# A helical minibinder against archaeal TATA-box binding protein

The target is TATA-box binding protein (TBP) from Candidatus Micrarchaeota, a member of the family that recognizes promoter DNA. The site is a largely hydrophobic face of β-strands and the loops beside it.

Target sequence: MVKAKNPKKVSKSKPVAKESVKERGNSSLDNPKINIQNIVVSADLHATIDLYSLSKDVKAVDYEPEQFPGAIFRVPESKAIILFKNGKMICTGSKTEKEVKEVLDYVSKVVSKFVVSLN

Starting binder, 92 residues: DEEIETLLRYVRRGIRQIERGEGSKEKNEEKIQDGLLGLRQLADEMTKEDAREAKRLAKKAIRKAKKKGIDISEIYSIYLQALKKLEEVINN

In silico complex, binder last:
Amino acid sequence: MVKAKNPKKVSKSKPVAKESVKERGNSSLDNPKINIQNIVVSADLHATIDLYSLSKDVKAVDYEPEQFPGAIFRVPESKAIILFKNGKMICTGSKTEKEVKEVLDYVSKVVSKFVVSLN
Amino acid sequence: DEEIETLLRYVRRGIRQIERGEGSKEKNEEKIQDGLLGLRQLADEMTKEDAREAKRLAKKAIRKAKKKGIDISEIYSIYLQALKKLEEVINN
Repeated sequence: MVKAKNPKKVSKSKPVAKESVKERGNSSLDNPKINIQNIVVSADLHATIDLYSLSKDVKAVDYEPEQFPGAIFRVPESKAIILFKNGKMICTGSKTEKEVKEVLDYVSKVVSKFVVSLN
Repeated sequence: DEEIETLLRYVRRGIRQIERGEGSKEKNEEKIQDGLLGLRQLADEMTKEDAREAKRLAKKAIRKAKKKGIDISEIYSIYLQALKKLEEVINN
């Protein structure tokens, strides 16, 4: 079983617009709508992963190590997940913390059978 | 080493594809993004020599993408993050 730990420091926000108008009171103009378009999450599974076996058994995973060192998970909704053999991974395209958690849980679950060693 | 060498080769190929006007702008953007993410994530495993080359390639990738009209707005922060990690390796 892969021990999927939340990363020590996860960059989860790249806000499109974030304004703080602290002295204007409580009108809706003091609290602009924020549409987060892309959260980039860096995570470490603390495990060495057999990417070849993963890609062979999981059709959503593309791994061509002669071309690119990471396994790429094909996911919908403009998300990209890249996982490296050393257990480090990046997820882009999430818009909420809930989506981030769902992606990390998904990856941990899928990868658990392909852990070669824990780090 | 082999992973780092493969990653640098991947970035170089993406740059050449852009220079030759091959592929769609969307596919070229995706390829540059994946390369930059890889550079960011594997920087700590690089030698100083490889990190210097990676930094040169990252800068070149952004410059060539802009010159060819590829919208780099969504990947620019990833580029800056990669540069920061690479500079930490070079200066450490």

Binder helix 1 lies along the target loop carrying Gln67, Phe68 and Pro69. Helix 2 crosses the strands, meeting target Ser42, Ile82, Phe84, Ile90 and Thr92.

All structures and binding outcomes here are computational estimates, and none has been measured. Each design is made from and compared with the template, the best binder so far.

## The strand face and its neighboring loop

Phenylalanine in place of Arg9, with glutamate in place of Gln41, likely disfavors complex formation. Glutamate keeps the hydrogen bond to target Ser42 but loses the one to the Met89 backbone, perhaps because it lacks glutamine's donor group. Position 9 gives up only a glancing contact with target Glu66.

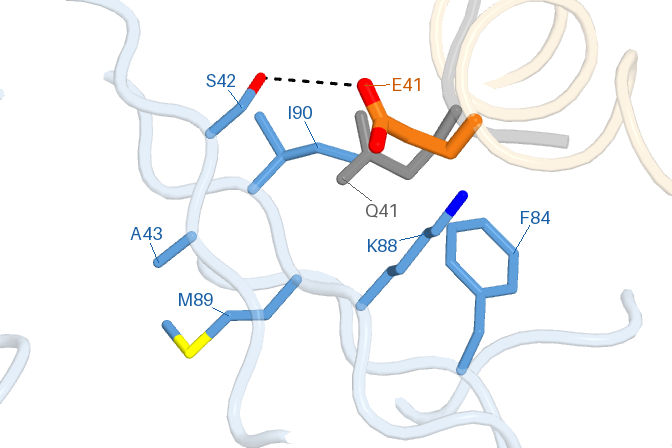
Glutamate (orange) in place of Gln41 (gray), with target residues including Ser42, Phe84 and Met89 in blue. Each close-up shows one of several predicted models, with close polar atoms joined by dashes; the description keeps to bonds found in a majority of the models.

For glycine in place of Leu42 and lysine in place of Glu45, the prediction is greatly weakened binding. The binder has no reliable placement. In the template, Leu42 covers target Phe84 and Glu45 hydrogen-bonds to target Asn86, so removing one side chain and reversing the other's charge could undo both contacts.

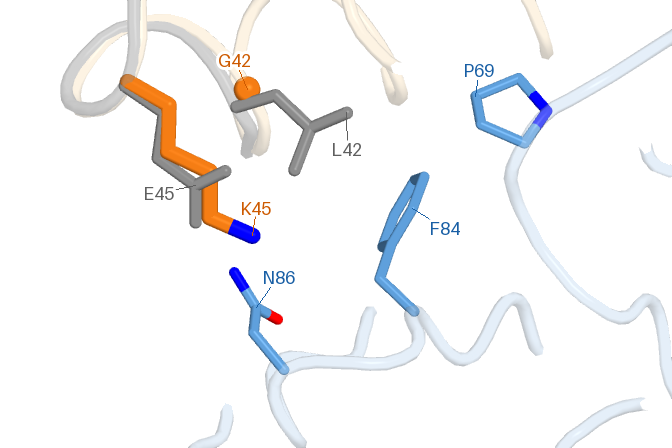
Glycine in place of Leu42 and lysine in place of Glu45, overlaid on the template pose near target Phe84 and Asn86.

In silico, affinity declines with asparagine in place of Glu3 and histidine in place of Asp44. Position 3 still meets target Pro69, while position 44 loses a marginal contact with target Lys88. Binder Asp34 gains a salt bridge to target Arg74, but Gln41 loses its bond to the target Met89 backbone, which may matter more.

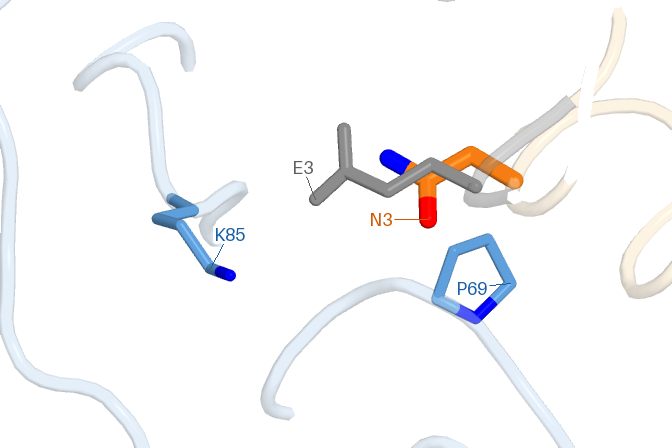
Asparagine in place of Glu3, beside target Pro69 and Lys85.

With tyrosine in place of Leu7 and valine in place of Arg13, the computed verdict is a large loss. No convincing pose emerges. Tyrosine may be too bulky for leucine's place against target Pro69, and valine cannot reproduce arginine's hydrogen bonds to target Gln67.

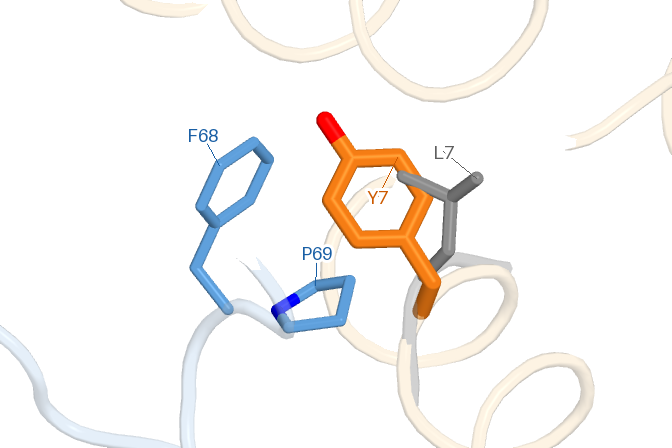
Tyrosine in place of Leu7, overlaid on the template pose near target Phe68 and Pro69.

Leucine in place of Glu3 and alanine in place of Gly38 are predicted to make the binder more potent. Leu3 offers target Pro69 a nonpolar partner. Where glycine only grazes target Phe84, the alanine methyl reaches both Phe68 and Phe84, and may also steady the helix. Binder Gln41 adds a bond to the target Ala43 backbone, and Glu45 trades target Asn86 for a salt bridge with Lys88. Either replacement could be responsible, and both enter the template.

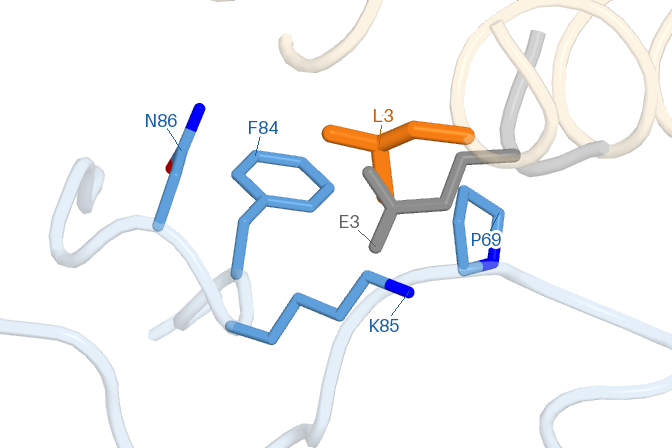
Leucine in place of Glu3, with target Pro69, Phe84 and Lys85.

## Helix 2 and the strand backbone

With arginine in place of Leu37 and methionine in place of Gln41, the modelled complex is much less stable. Arginine still lies against target Ile90 and Thr92. Methionine occupies glutamine's site but forfeits its hydrogen bonds to target Ser42 and the Ala43 and Met89 backbone, probably leaving polar groups covered without partners.

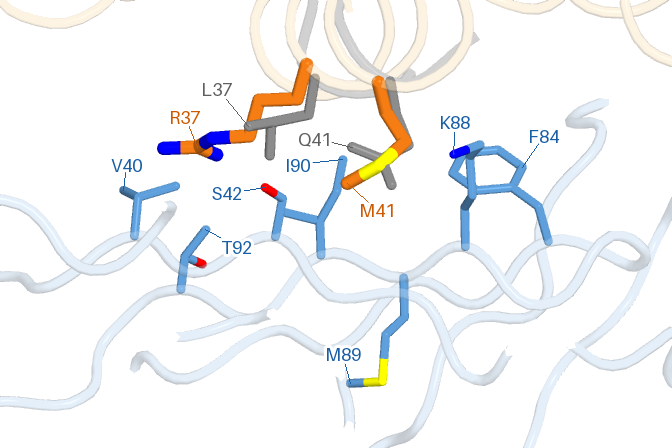
Arginine in place of Leu37 and methionine in place of Gln41, with target Ser42, Ile90 and Thr92.

Methionine in place of Gln41, with glutamine in place of Glu74, is expected to strongly disfavor complex formation. The hydrogen bonds at position 41 vanish again, as does the salt bridge from binder Asp44 to target Lys88. Gln74, in a binder loop, only brushes target Ala4, making methionine the likelier cause.

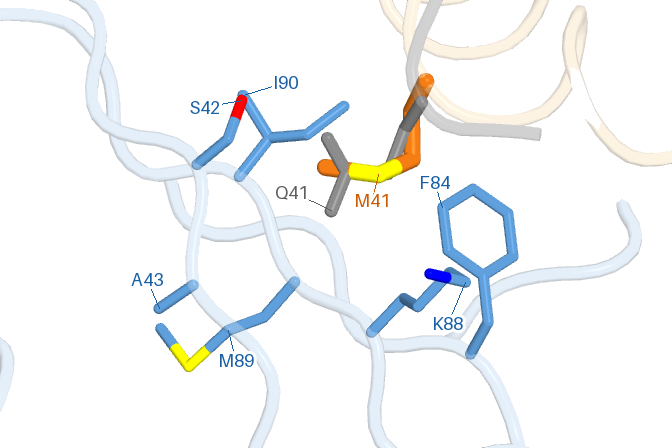
Methionine in place of Gln41, with target Ser42, Ala43 and Met89.

For isoleucine in place of Thr6 and methionine in place of Gln41, predicted binding is far weaker than the template's. Ile6 adds target Pro65 to its contacts with Phe68 and Pro69, but any benefit seems too small to offset the missing hydrogen bonds at position 41.

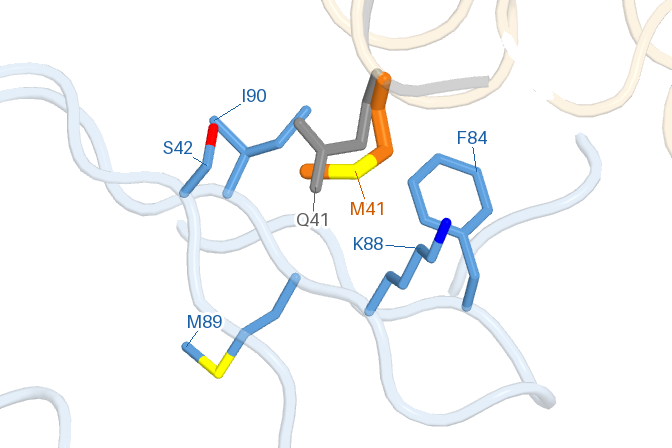
Methionine in place of Gln41 near target Ser42 and Phe84, with the template overlaid on the new pose.

Computed affinity falls sharply with asparagine in place of Arg13 and leucine in place of Gln41. The shorter Asn13 no longer reaches target Gln67. Leucine keeps nonpolar contact with target Phe84 and Ile90 but makes no hydrogen bonds, and the binder shifts, plausibly because both helices lose a polar anchor.

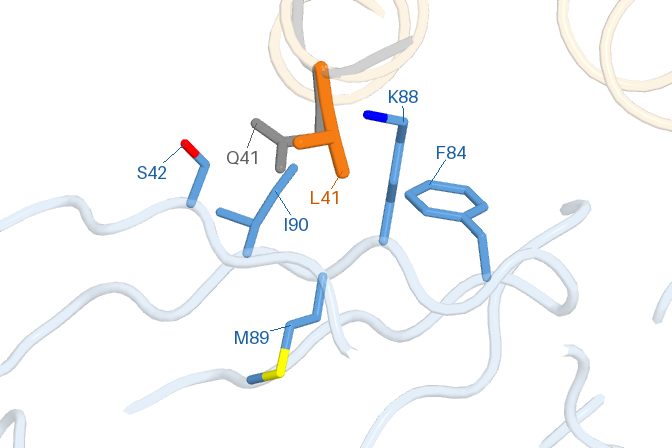
Leucine in place of Gln41 near target Phe84 and Ile90, with the template overlaid on the new pose.

## Side chains around target Phe68, Pro69 and Phe84

The predicted verdict on phenylalanine in place of Leu37 and lysine in place of Ala38 is a heavy loss. There is no dependable pose to inspect. The template's Leu37 rests on target Ile90 and Thr92, where a ring may fit poorly, and lysine would push a long, charged chain toward target Phe68 and Phe84.

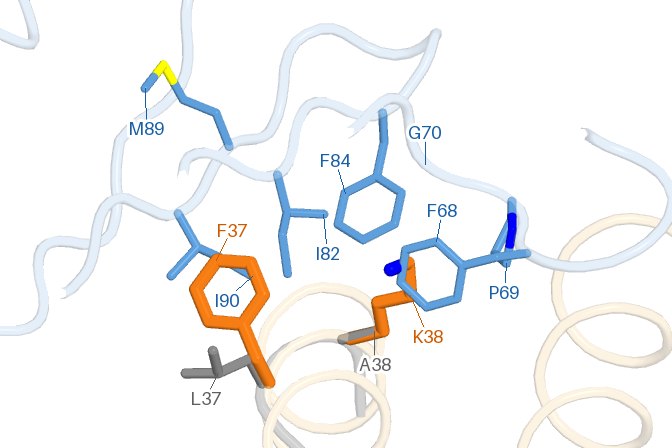
Phenylalanine in place of Leu37 and lysine in place of Ala38, overlaid on the template pose near target Phe68, Phe84 and Ile90.

Isoleucine in place of Leu37 and methionine in place of Ala38 are expected to leave the binder far less potent. Its placement is again uncertain. Both replacements are hydrophobic, which suggests a problem of shape: methionine may overfill the space by the target's phenylalanines, or isoleucine's branching may suit target Ile90 and Thr92 poorly.

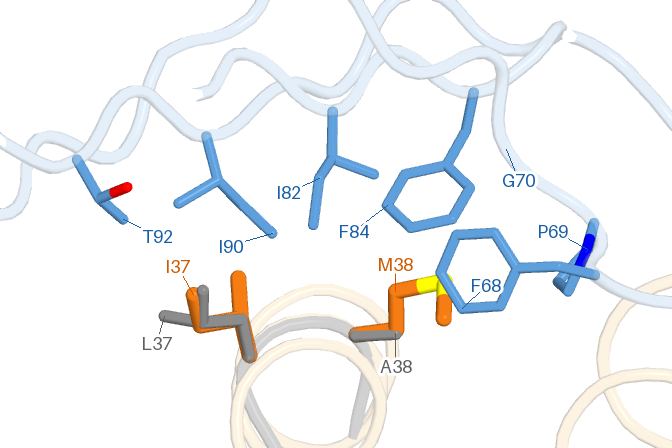
Isoleucine in place of Leu37 and methionine in place of Ala38, overlaid on the template pose near target Phe68, Phe84 and Thr92.

With methionine in place of Tyr10 and isoleucine in place of Gln41, the complex is predicted to be much less stable. No clear binding mode remains. The design removes both the aromatic ring against target Phe68 and the amide that bonds to the strands, and their effects cannot be separated.

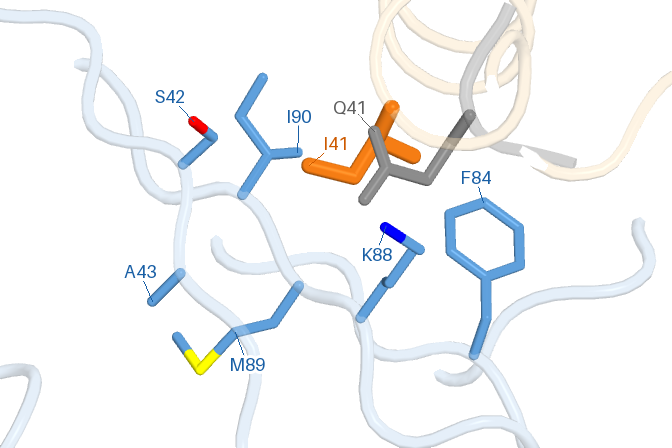
Isoleucine in place of Gln41, with target Ser42, Ala43 and Met89.

Isoleucine in place of Leu3, with valine in place of Ile78, likely disfavors the modelled complex. Ile3 keeps target Pro69 and also touches Lys85, but the pose moves and binder Leu37 loses target Thr92. Position 78, in helix 4, has no lasting target contact either way, so any effect there is presumably through the binder's fold.

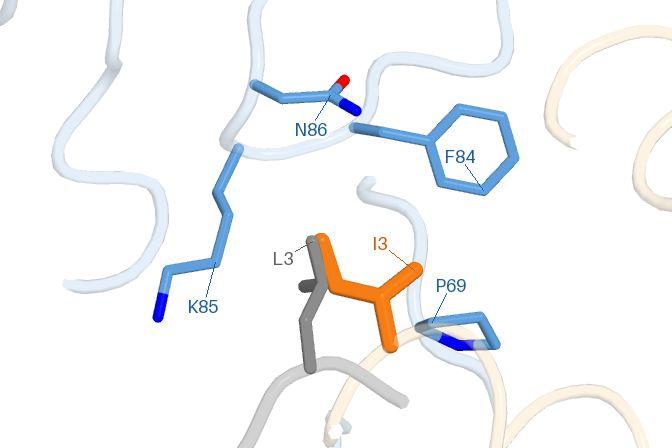
Isoleucine in place of Leu3, beside target Pro69 and Lys85.

For valine in place of Leu7 and tyrosine in place of Gln41, the computed call is greatly weakened binding. The pose is unresolved. Valine may fall short of target Pro69, while tyrosine is probably too large and rigid to reproduce glutamine's bonds to the strands.

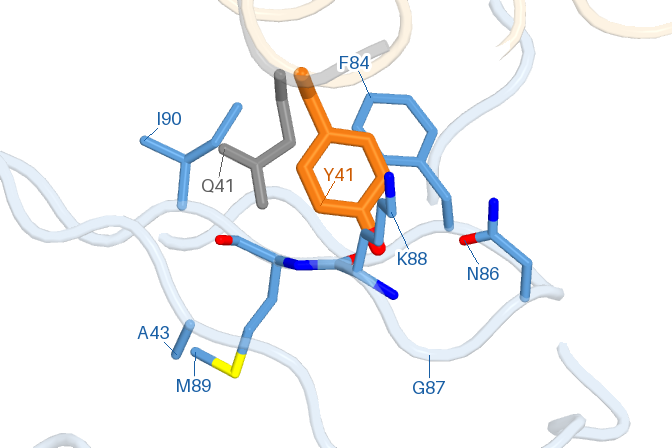
Tyrosine in place of Gln41, overlaid on the template pose near target Phe84, Lys88 and Met89.

In silico, asparagine in place of Leu7 and serine in place of Arg13 lower affinity steeply. No trustworthy pose is found. Asparagine is a polar substitute for the leucine on target Pro69, and serine is probably too short to reach target Gln67, so helix 1 may lose its hold on the loop.

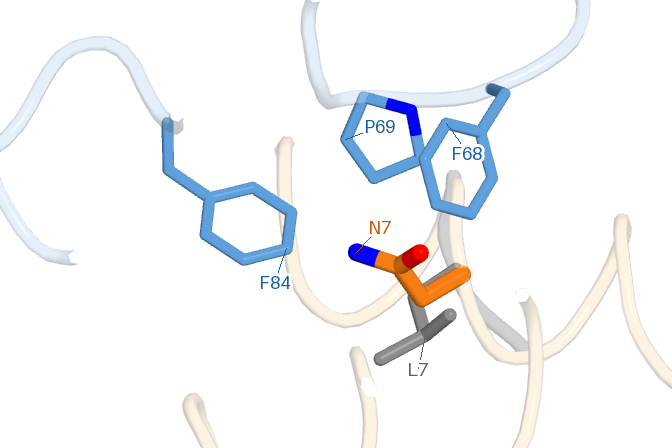
Asparagine in place of Leu7, overlaid on the template pose near target Phe68, Pro69 and Phe84.

## The flanks and center of the hydrophobic face

With isoleucine in place of Thr6 and tyrosine in place of Arg40, the computed verdict is a gain. Ile6 meets target Phe68 and Pro69 as threonine does, but with a wholly nonpolar side chain. Position 40 exchanges a hydrogen bond to target Ser42 for packing against Ile90. Binder Glu45 regains target Asn86, while Asp44 loses its bridge to target Lys88. Better hydrophobic coverage may explain the gain, and both replacements join the template.

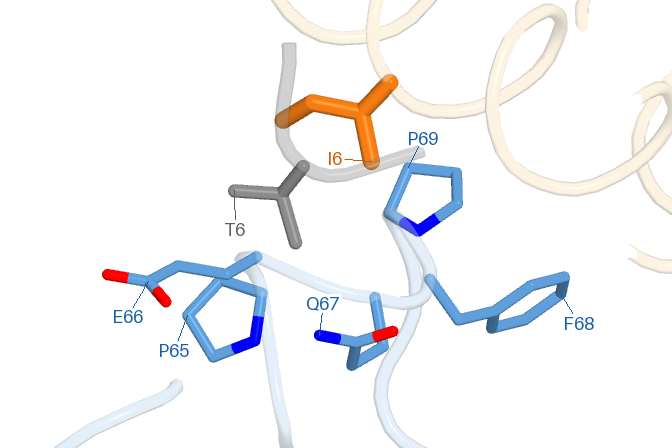
Isoleucine in place of Thr6, along the target loop from Pro65 to Pro69.

Lysine in place of Asp34 and glutamine in place of Glu74 are predicted to render the binder more potent. Position 34 keeps target Phe68 and moves from Ile82 to Ile72, where lysine's long hydrocarbon stem may suit the surface better than a short carboxylate. Gln74 makes no persistent contact, though both replacements remove negative charge, which could also contribute. Both are carried forward.

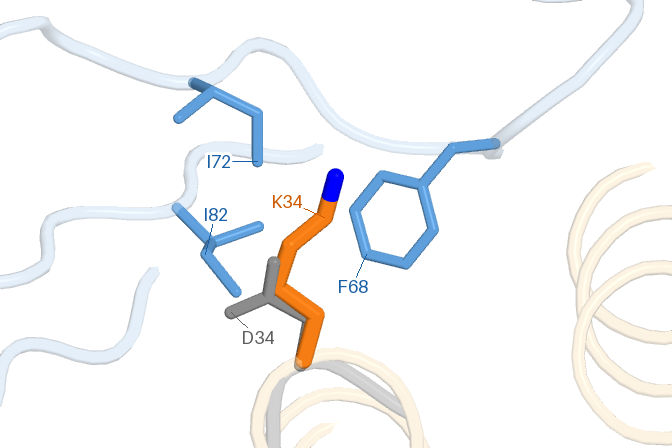
Lysine in place of Asp34, with target Phe68, Ile72 and Ile82.

With aspartate in place of Lys34 and methionine in place of Gln41, the modelled complex is far less stable. Asp34 returns from target Ile72 to Ile82, and position 41 loses its hydrogen bonds. The binder also shifts, separating its Glu2 and Leu3 from target Lys85. Both replacements may share the cost.

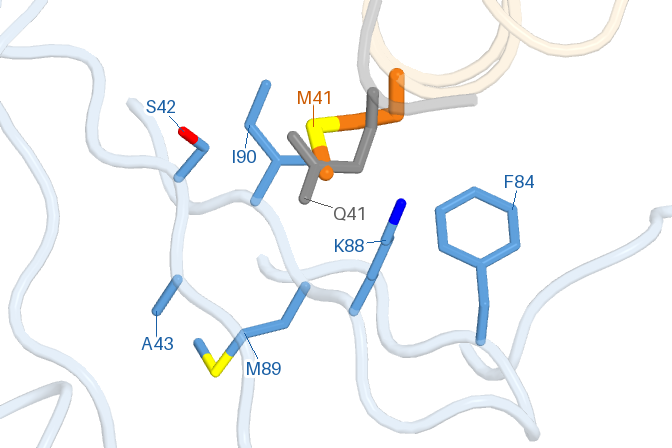
Methionine in place of Gln41, among target Ser42, Ala43, Phe84 and Met89.

Arginine in place of Leu37, with methionine in place of Gln41, is predicted to strongly disfavor complex formation on this template too. Arginine keeps leucine's contacts and adds a hydrogen bond to target Thr92. That apparently cannot make up for the bonds lost at position 41 and between binder Glu45 and target Asn86.

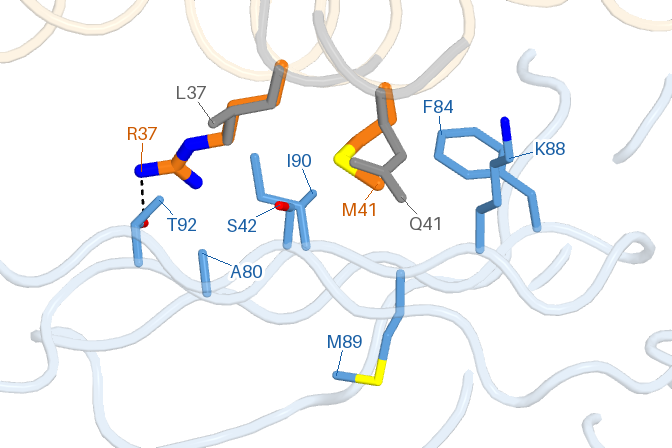
Arginine in place of Leu37 and methionine in place of Gln41, with target Ser42, Met89, Ile90 and Thr92.

## The whole interface

The best design carries leucine in place of Glu3, isoleucine in place of Thr6, lysine in place of Asp34, alanine in place of Gly38, tyrosine in place of Arg40 and glutamine in place of Glu74. Its predicted binding is far better than the starting binder's, and its interface is modelled with confidence.

Final sequence: DELIEILLRYVRRGIRQIERGEGSKEKNEEKIQKGLLALYQLADEMTKEDAREAKRLAKKAIRKAKKKGIDISQIYSIYLQALKKLEEVINN

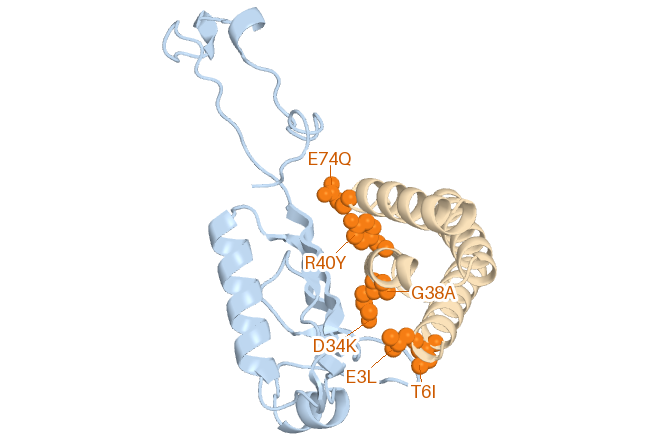
The final complex, with the target pale blue, the binder pale orange and side chains that differ from the start as orange spheres.

The predictions favor a polar anchor surrounded by closely fitted nonpolar side chains, although replacements come in pairs and each position's role is inferred. The anchor is binder Gln41, which bonds to target Ser42 and the Ala43 and Met89 backbone. Every design that replaces it fares worse, even when packing survives.

Around it on helix 2, the favored arrangement has Leu37 on target Ile82, Ile90 and Thr92, a small Ala38 against target Phe68 and Phe84, and Leu42 on target Phe84. Binder Lys34 and Tyr40 extend the packing, and Glu45 bonds to target Asn86. On helix 1, Leu3, Ile6, Leu7 and Tyr10 cover target Phe68 and Pro69, while Arg13 reaches target Gln67 and Glu2 pairs with target Lys85.

The predictions argue against designs that lose the amide at binder position 41, put a long side chain at 38, shorten Arg13, or exchange the leucines at 7, 37 and 42.